Tuning a minibinder along a strand of an RCK N-terminal domain

A tyrosine on a strand of the target sat where the binder's helix and sheet came together, touched by side chains from both. The target was an RCK N-terminal domain-containing protein from Bacillaceae, and the binder was a 72-residue minibinder. All structures here were predicted, and the binding outcomes were computed from them rather than measured.

Target sequence: MTLPQTEDAILVCIPNEEVLLRVQSHLSDSHSCCLVSSDPQVIRALKSRGHQRVVEFGLKDEYLILQGRFMKVIVFESEIAETCTLLKVIRNSTCAPIIVAATVHGYPMRLYCTYGAKYVVYSKSSNISCLLS

Starting binder: MSKEEEKEAEELLKFVIQALFEAFAKNLNVEEVKEAAKELLKASGYYVEVTEEEEDGDRYLFIYIYDKKDLQ

This is the structural model for those sequences.
Amino acid sequence: MTLPQTEDAILVCIPNEEVLLRVQSHLSDSHSCCLVSSDPQVIRALKSRGHQRVVEFGLKDEYLILQGRFMKVIVFESEIAETCTLLKVIRNSTCAPIIVAATVHGYPMRLYCTYGAKYVVYSKSSNISCLLS
Amino acid sequence: MSKEEEKEAEELLKFVIQALFEAFAKNLNVEEVKEAAKELLKASGYYVEVTEEEEDGDRYLFIYIYDKKDLQ
């Protein structure tokens, strides 16, 4: 008897509505894409669009409770302190490699690595389609 | 730039970024992958730089994507 193969899942952290507006057209609504946010408005918007795996957490939480395994995590940059806080929470929640999608020139990208990022991809244009596959 | 050309340029960029991630994960020469794609990316309106960093035995990859209009 062959068990179903585990799908490769991605975890995507959307920190606020500004980011959501930029990326929402590229988001998968399948169970292989887990969407997380600390912003209740983002959570509400994602659920209203019919996304199946949406997880809310607080910035003061130590970690998220996540189901399944992830091949990678994408964290969209907001303000530097908020991004670092999100990275800390996510680092404690999964072993998957963390990619920061950076949009602010001059932020200390090496700082994100201290907080758990393995990759930092900078783009002023916020071209995110290269990250979501 | 037409909508079709924009889509093709974004698909090329996506492919190159994935190749960079794969090269890095396999401990291959990331700069060579970037250089191999440089002229195609430039023709599509992109300039890409890569750097690797090491701290406390861990390796990190930084990718910088510049749109042609961002360099004006």
């Amino acid at each position: 008897m062959t068990l179903p193969q585990t799908e490769d899942a991605i975890l995507v952290c959307i920190p606020n509505e500004e980011v959501l507006l930029r990326v929402q057209s590229h988001l998968s609504d399948s169970h292989s894409c887990c969407l997380v946010s600390s912003d209740p408005q983002v959570i509400r918007a994602l659920k209203s669009r019919g996304h199946q795996r949406v997880v809310e957490f607080g910035l003061k939480d130590e970690y998220l409770i996540l189901q399944g395994r992830f091949m990678k995590v994408i964290v969209f940059e907001s303000e530097i302190a908020e991004t670092c806080t999100l990275l800390k929470v996510i680092r404690n929640s999964t072993c998957a490699p963390i990619i920061v999608a950076a949009t602010v020139h001059g932020y200390p990208m090496r700082l994100y690595c201290t907080y758990g990022a393995k990759y930092v991809v900078y783009s002023k244009s916020s071209n995110i389609s290269c990250l979501l596959s | 730039m037409s909508k079709e050309e924009e889509k093709e340029a974004e698909e090329l960029l996506k492919f190159v970024i994935q190749a960079l991630f794969e090269a890095f994960a396999k401990n291959l020469n990331v700069e060579e992958v970037k250089e191999a794609a440089k002229e195609l990316l430039k023709a599509s309106g992109y300039y890409v730089e890569v750097t690797e960093e090491e701290e406390d035995g861990d390796r990190y990859l930084f990718i910088y994507i510049y749109d042609k209009k961002d360099l004006q």

That tyrosine was the target's Tyr119. The binder's second strand ran alongside it, with Leu61, Ile63 and Ile65 making backbone hydrogen bonds to target Lys118, Val120 and Tyr122. On one face of this shared sheet, the binder's first helix laid Phe21 and Phe24 against Tyr119. On the other, binder Phe62 met the target helix carrying Met109, Arg110 and Cys113. Each variant was made from the current lead, initially this design, and compared with it.

R59Q/F62Y gave much lower predicted affinity. Binder Gln59 kept the hydrogen bond to the backbone at target Lys118, while Tyr62 still touched target Met109, Cys113 and Val120 but no longer Arg110. The added hydroxyl may sit poorly in this largely nonpolar patch, although the loss of the arginine's charge could also have contributed.

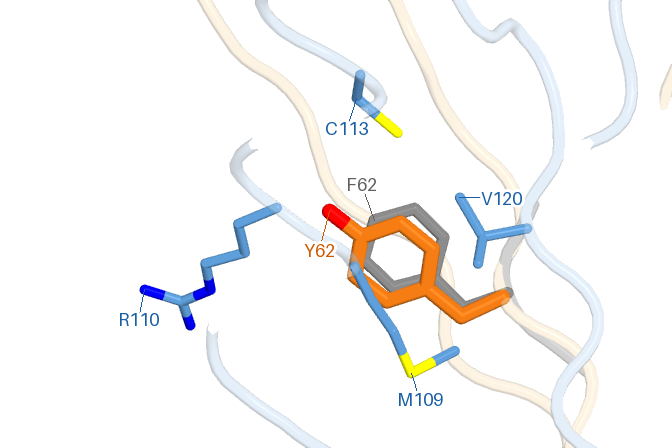
F62Y beside target Met109, Arg110, Cys113 and Val120, with the old side chain gray, the new one orange and target residues blue. Only one of the repeated predictions is pictured each time, with dashes for its possible hydrogen bonds; the discussion ignores those that don't recur across predictions.

With F24L, predicted affinity fell sharply. Phe24, on the binder's first helix, had rested against target Tyr119, and the leucine variant had no reliable docked arrangement. Leucine is hydrophobic too, so the likely inference is that this spot needs the reach and flat face of a ring.

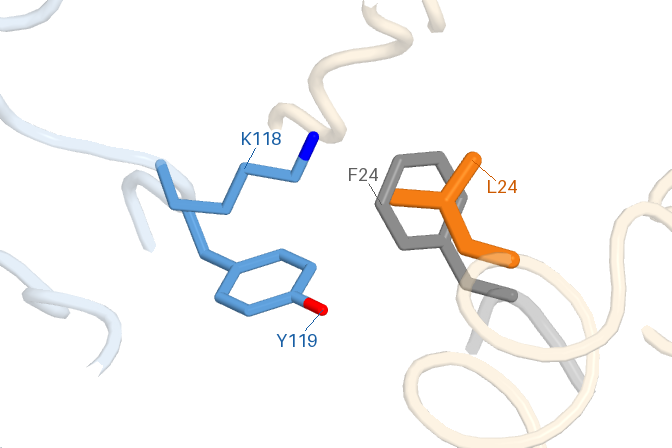
F24L with target Lys118 and Tyr119.

I63W lowered predicted affinity greatly. Binder Ile63 had hydrogen-bonded to the backbone of target Val120 and Tyr122 while its side chain touched Val121. The tryptophan variant could not be placed with confidence. A branched isoleucine suits a strand, and a bulky indole probably crowded the middle of the pairing.

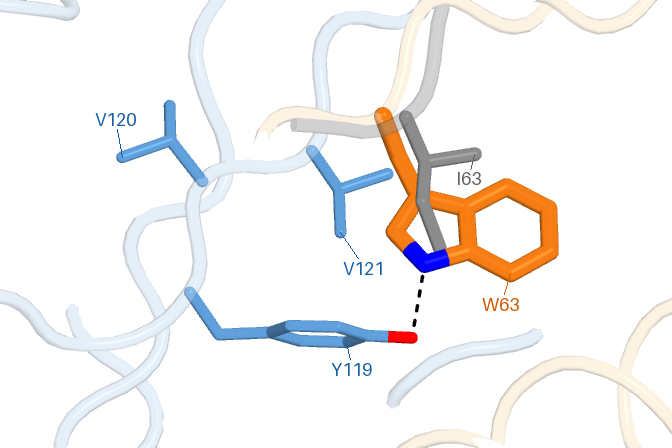
I63W with target Tyr119, Val120 and Val121.

For E10H/K14I, predicted affinity was about the same. On the binder's helix, His10 reached target Cys130, and Ile14 touched Cys130 and Ser133 as the lysine had. Binder Tyr46 and Asp67 also picked up target Asn127. The added contacts brought no evident benefit, and the changes were not kept.

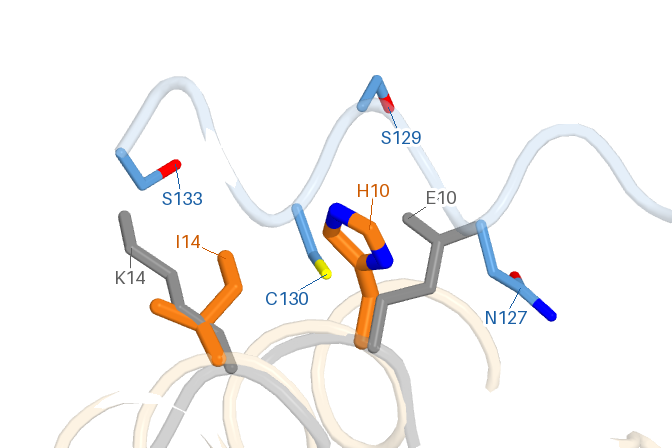
K14I and E10H near target Asn127, Ser129, Cys130 and Ser133.

L13Q/Y46Q/R59P/D70Q came out far lower in predicted affinity, and its binding mode was uncertain. Binder Leu13 had only grazed target Cys130, Tyr46 had no lasting contact, and Asp70 had touched target Lys124. Proline at 59 is a plausible suspect, since it lacks an amide hydrogen and could distort the start of the pairing strand, but it was not tested alone.

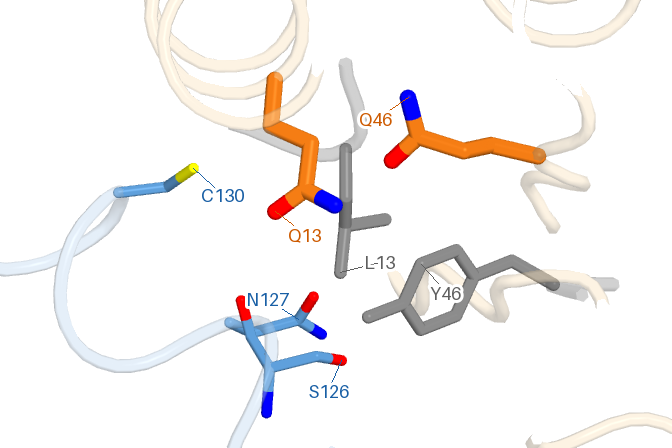
L13Q and Y46Q near target Ser126, Asn127 and Cys130.

Predicted affinity dropped steeply for E10Q/F21V/L61A/I63L. Binder Phe21, Leu61 and Ile63 had together covered target Tyr119 and Val121, whereas Glu10 was peripheral. No dependable complex emerged. Shrinking two of those side chains and reshaping the third probably hollowed out the hydrophobic center, though the blame cannot be divided.

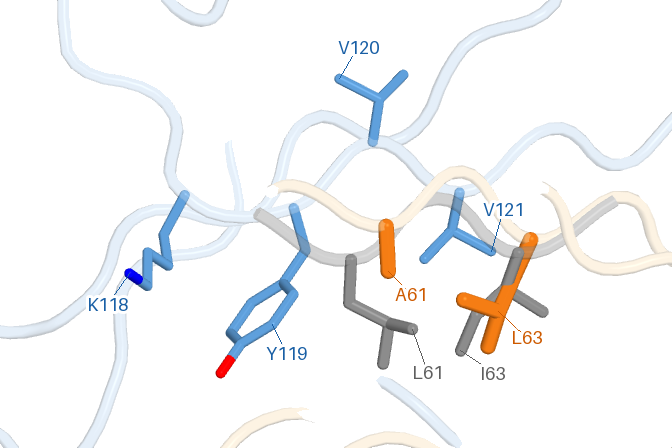
I63L and L61A along target Lys118, Tyr119, Val120 and Val121.

F24L/F62Y left predicted affinity far below the current lead's. It altered the binder's rings on both faces of the sheet, one against target Tyr119 and one against Met109 and its neighbors, and the docking became unreliable. F24L had done that alone, so this said little about Tyr62.

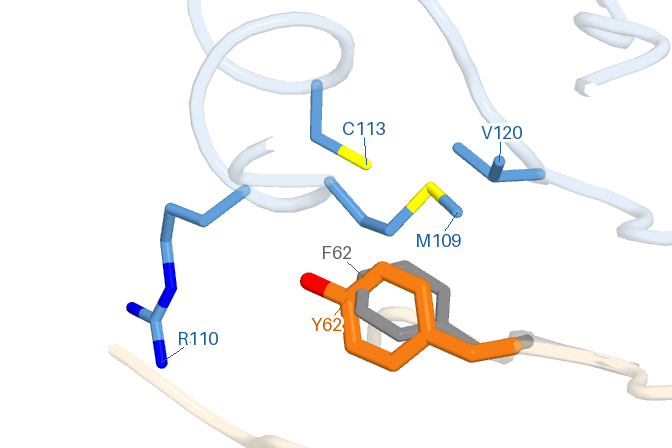
F62Y with target Met109, Arg110, Cys113 and Val120.

R59M/D70N made little difference to predicted affinity and was set aside. Binder Met59 kept the backbone hydrogen bond with target Lys118, Asn70 let go of target Lys124, and the binder's helix traded several contacts near target Cys130 and Leu131. Arginine thus seemed dispensable at 59, which points tentatively to Tyr62 as the problem in R59Q/F62Y.

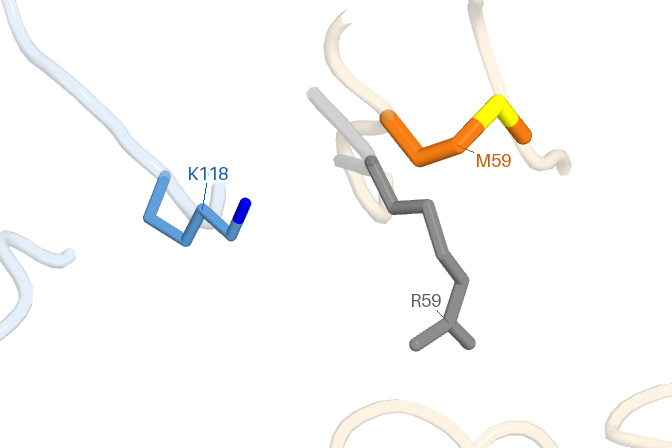
R59M beside target Lys118.

A25H/E53K had much lower predicted affinity, with no trustworthy placement on the target. Glu53, on the binder's first strand, had formed a salt bridge with target Arg110, and lysine would replace that attraction with repulsion. Histidine also added bulk where binder Ala25 had just brushed target Tyr119. Either could have been responsible.

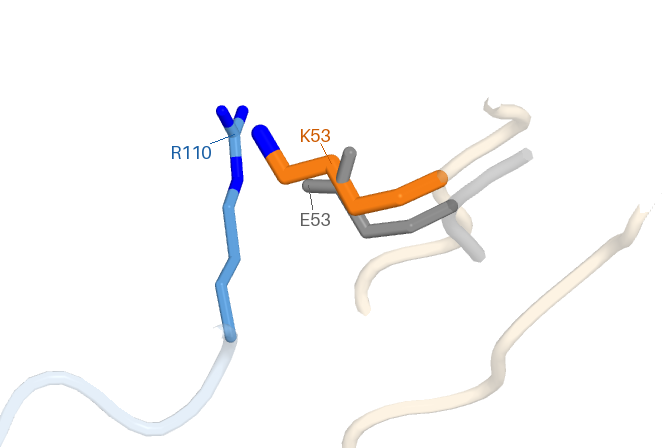
E53K with target Arg110.

With E10D/I17V/F24Y/R59G, predicted affinity was far lower, and the complex was again poorly defined. The changes shortened binder Glu10 and Ile17 near target Asn127 and Cys130, added a hydroxyl to the ring facing target Tyr119, and put flexible glycine in the pairing strand. Their effects could not be separated, so tyrosine at 24 remained an open question.

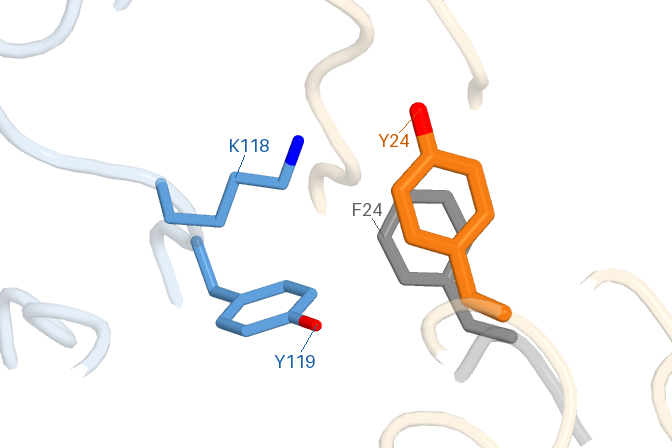
F24Y with target Lys118 and Tyr119.

Q18E raised predicted affinity. On the binder's helix, Gln18 had hardly reached target Ser133, whereas glutamate formed a salt bridge with target Lys72. Binder Lys14 gained a hydrogen bond to the Ser133 backbone, and Ile17 took over from Phe21 against target Leu131. A complementary charge, at almost no change in size, appears to have anchored this edge of the helix. This became the current lead.

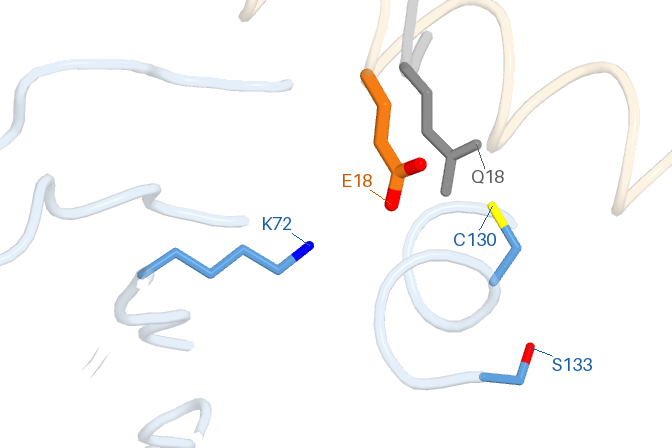
Q18E with target Lys72, Cys130 and Ser133.

K14A/F24L cut predicted affinity sharply and yielded no convincing bound structure. Alanine could not supply the hydrogen bond from binder Lys14 to target Ser133, and leucine again removed the ring beside target Tyr119. The new salt bridge from Glu18 was evidently not enough to offset the pair.

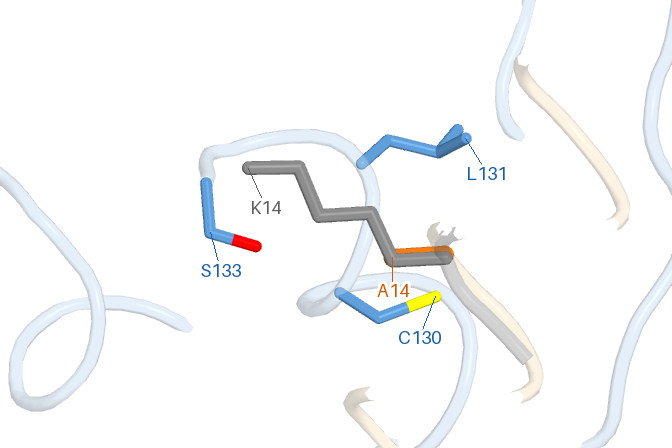
K14A with target Cys130, Leu131 and Ser133.

For L13I/E53K/L61M/D70Q, predicted affinity was much lower. Binder Lys53 sat close to the like-charged target Arg110, and binder Glu18 lost its bridge to target Lys72. Binder Met61 preserved the strand pairing and the Tyr119 contact, Ile13 shifted from target Cys130 to Asn127, and Gln70 touched target Lys124. The loss of both salt bridges is the simplest explanation, though not an isolated one.

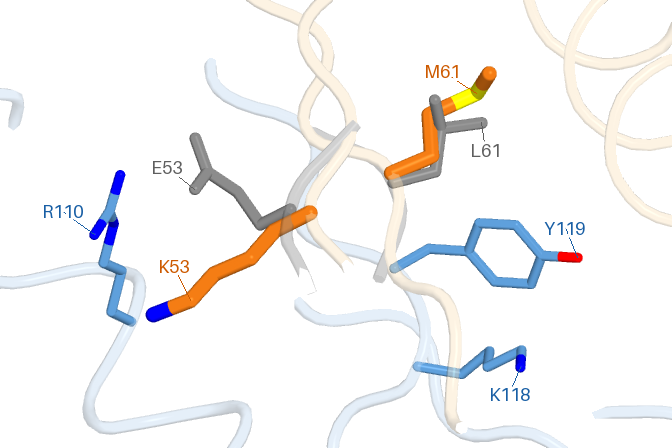
L61M and E53K with target Arg110, Lys118 and Tyr119.

Predicted affinity was higher for F21I/T51E. Binder Ile21 touched only target Tyr119, giving up Ile99 and Val121, while Ile17 now reached Val121. Binder Glu51, on the first strand, had no persistent partner, and Tyr64 and Tyr66 each lost a contact. These contacts do not explain the gain, although extra negative charge near target Arg110 may have helped. Both changes were carried forward.

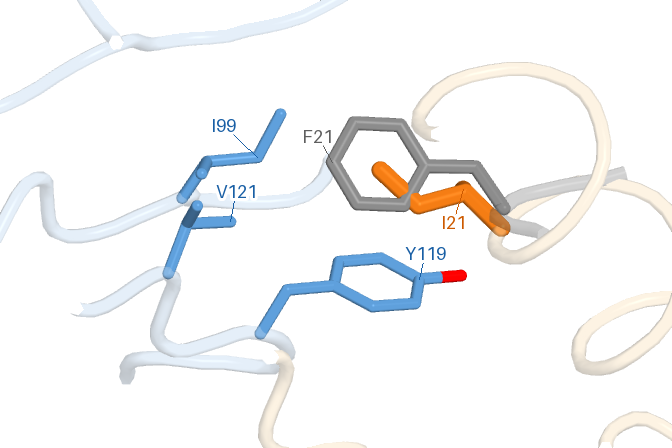
F21I with target Ile99, Tyr119 and Val121.

I21M/E31K/D58E/Y60H gave higher predicted affinity than that design and replaced it as the current lead. Binder Met21 recovered target Ile99 while holding Tyr119, perhaps because a long, flexible chain fits between them. Binder His60 kept target Cys113 but released Lys118, which Phe24 now touched, and Tyr64 regained target His105. Binder Lys31 and Glu58 made no regular contact with the target. No single change can take the credit.

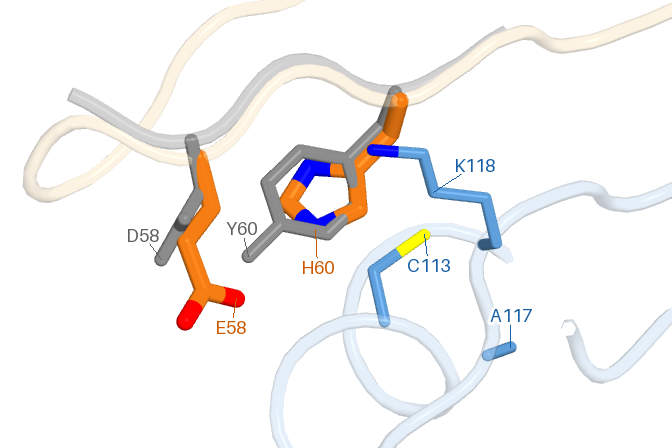
Y60H and D58E near target Cys113, Ala117 and Lys118.

E53Q left predicted affinity essentially unchanged, so the current lead stayed. The binder's salt bridge to target Arg110 became a hydrogen bond from Gln53. A neutral polar partner was apparently sufficient here, possibly because binder Glu51 now offered another negative charge nearby.

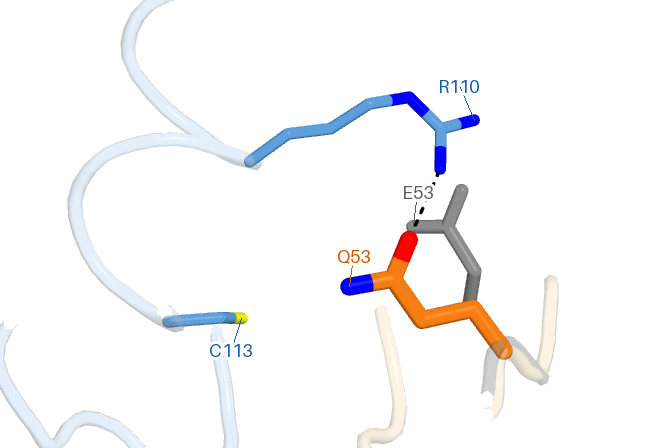
E53Q with target Arg110 and Cys113.

I17L/F24L/E53S/I65Y brought a large fall in predicted affinity. Binder Leu17 still touched target Leu131, but Leu24 retained only Tyr119 and Ser53 no longer engaged Arg110. Binder Tyr65 kept its backbone bond to target Tyr122 while losing Val121. New polar links from binder Glu58 to target Lys118 and from His60 to the target's Ala117 backbone did not compensate. F24L, harmful on its own earlier, probably contributed.

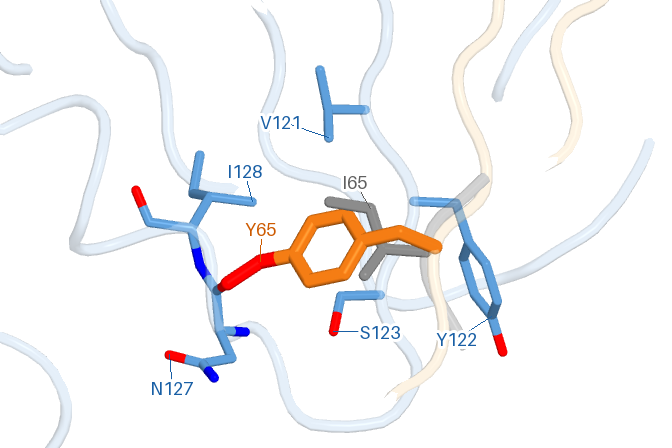
I65Y with target Val121, Tyr122, Ser123, Asn127 and Ile128.

With E53R/R59A/F62M/I65A, predicted affinity was lower. Binder Arg53 lay against target Arg110, bringing like charges together, while Met62 lost target Val120 and Ala65 lost Val121. The backbone bonds at 59 and 65 survived, and binder Ile17 reached Val121 as Glu55 found target Thr114. These new contacts may have softened the cost of repulsion and thinner packing.

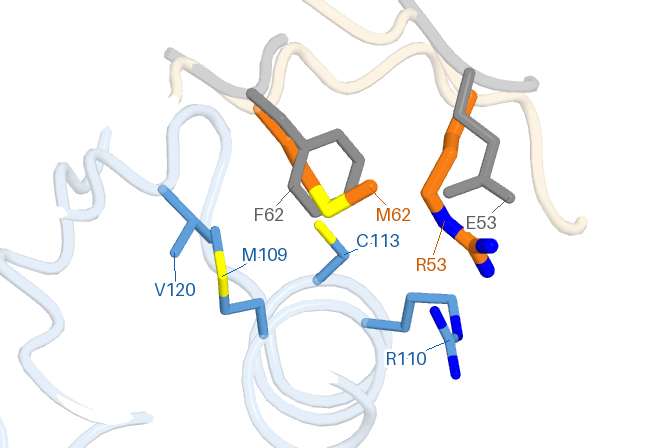
F62M and E53R with target Met109, Arg110, Cys113 and Val120.

The best design overall was the one produced by I21M/E31K/D58E/Y60H. Relative to the start it carried Q18E/F21M/E31K/T51E/D58E/Y60H, with far higher predicted affinity and a confidently modelled interface. In that model, binder Glu51 joined Glu53 in forming salt bridges with target Arg110.

Final binder: MSKEEEKEAEELLKFVIEALMEAFAKNLNVKEVKEAAKELLKASGYYVEVEEEEEDGERHLFIYIYDKKDLQ

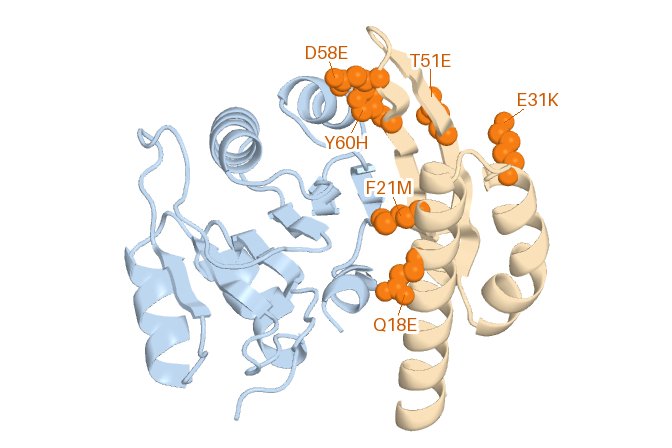
The whole final complex, with the target pale blue, the binder pale orange and side chains that differ from the start shown as orange spheres.

The predictions favor a binder that pairs its strand, at positions 59 to 65, with the target's Lys118 to Tyr122, and covers both faces of that sheet. On the Tyr119 face they favor phenylalanine at binder position 24 and aliphatic side chains at 17, 61, 63 and 65, with methionine at 21 reaching target Ile99. On the opposite face they favor phenylalanine at 62 against target Met109, Arg110, Cys113 and Val120. At the edges they favor glutamate at 18 for target Lys72 and acidic residues at 51 and 53 for Arg110, though glutamine served at 53.

The clearest things to avoid, by these predictions, are leucine at 24 and tryptophan at 63. Positive charge at 53, tyrosine at 62, proline or glycine at 59 and smaller side chains at 61 or 65 also accompanied lower predicted affinity, but only in combination with other changes, so those warnings are less certain.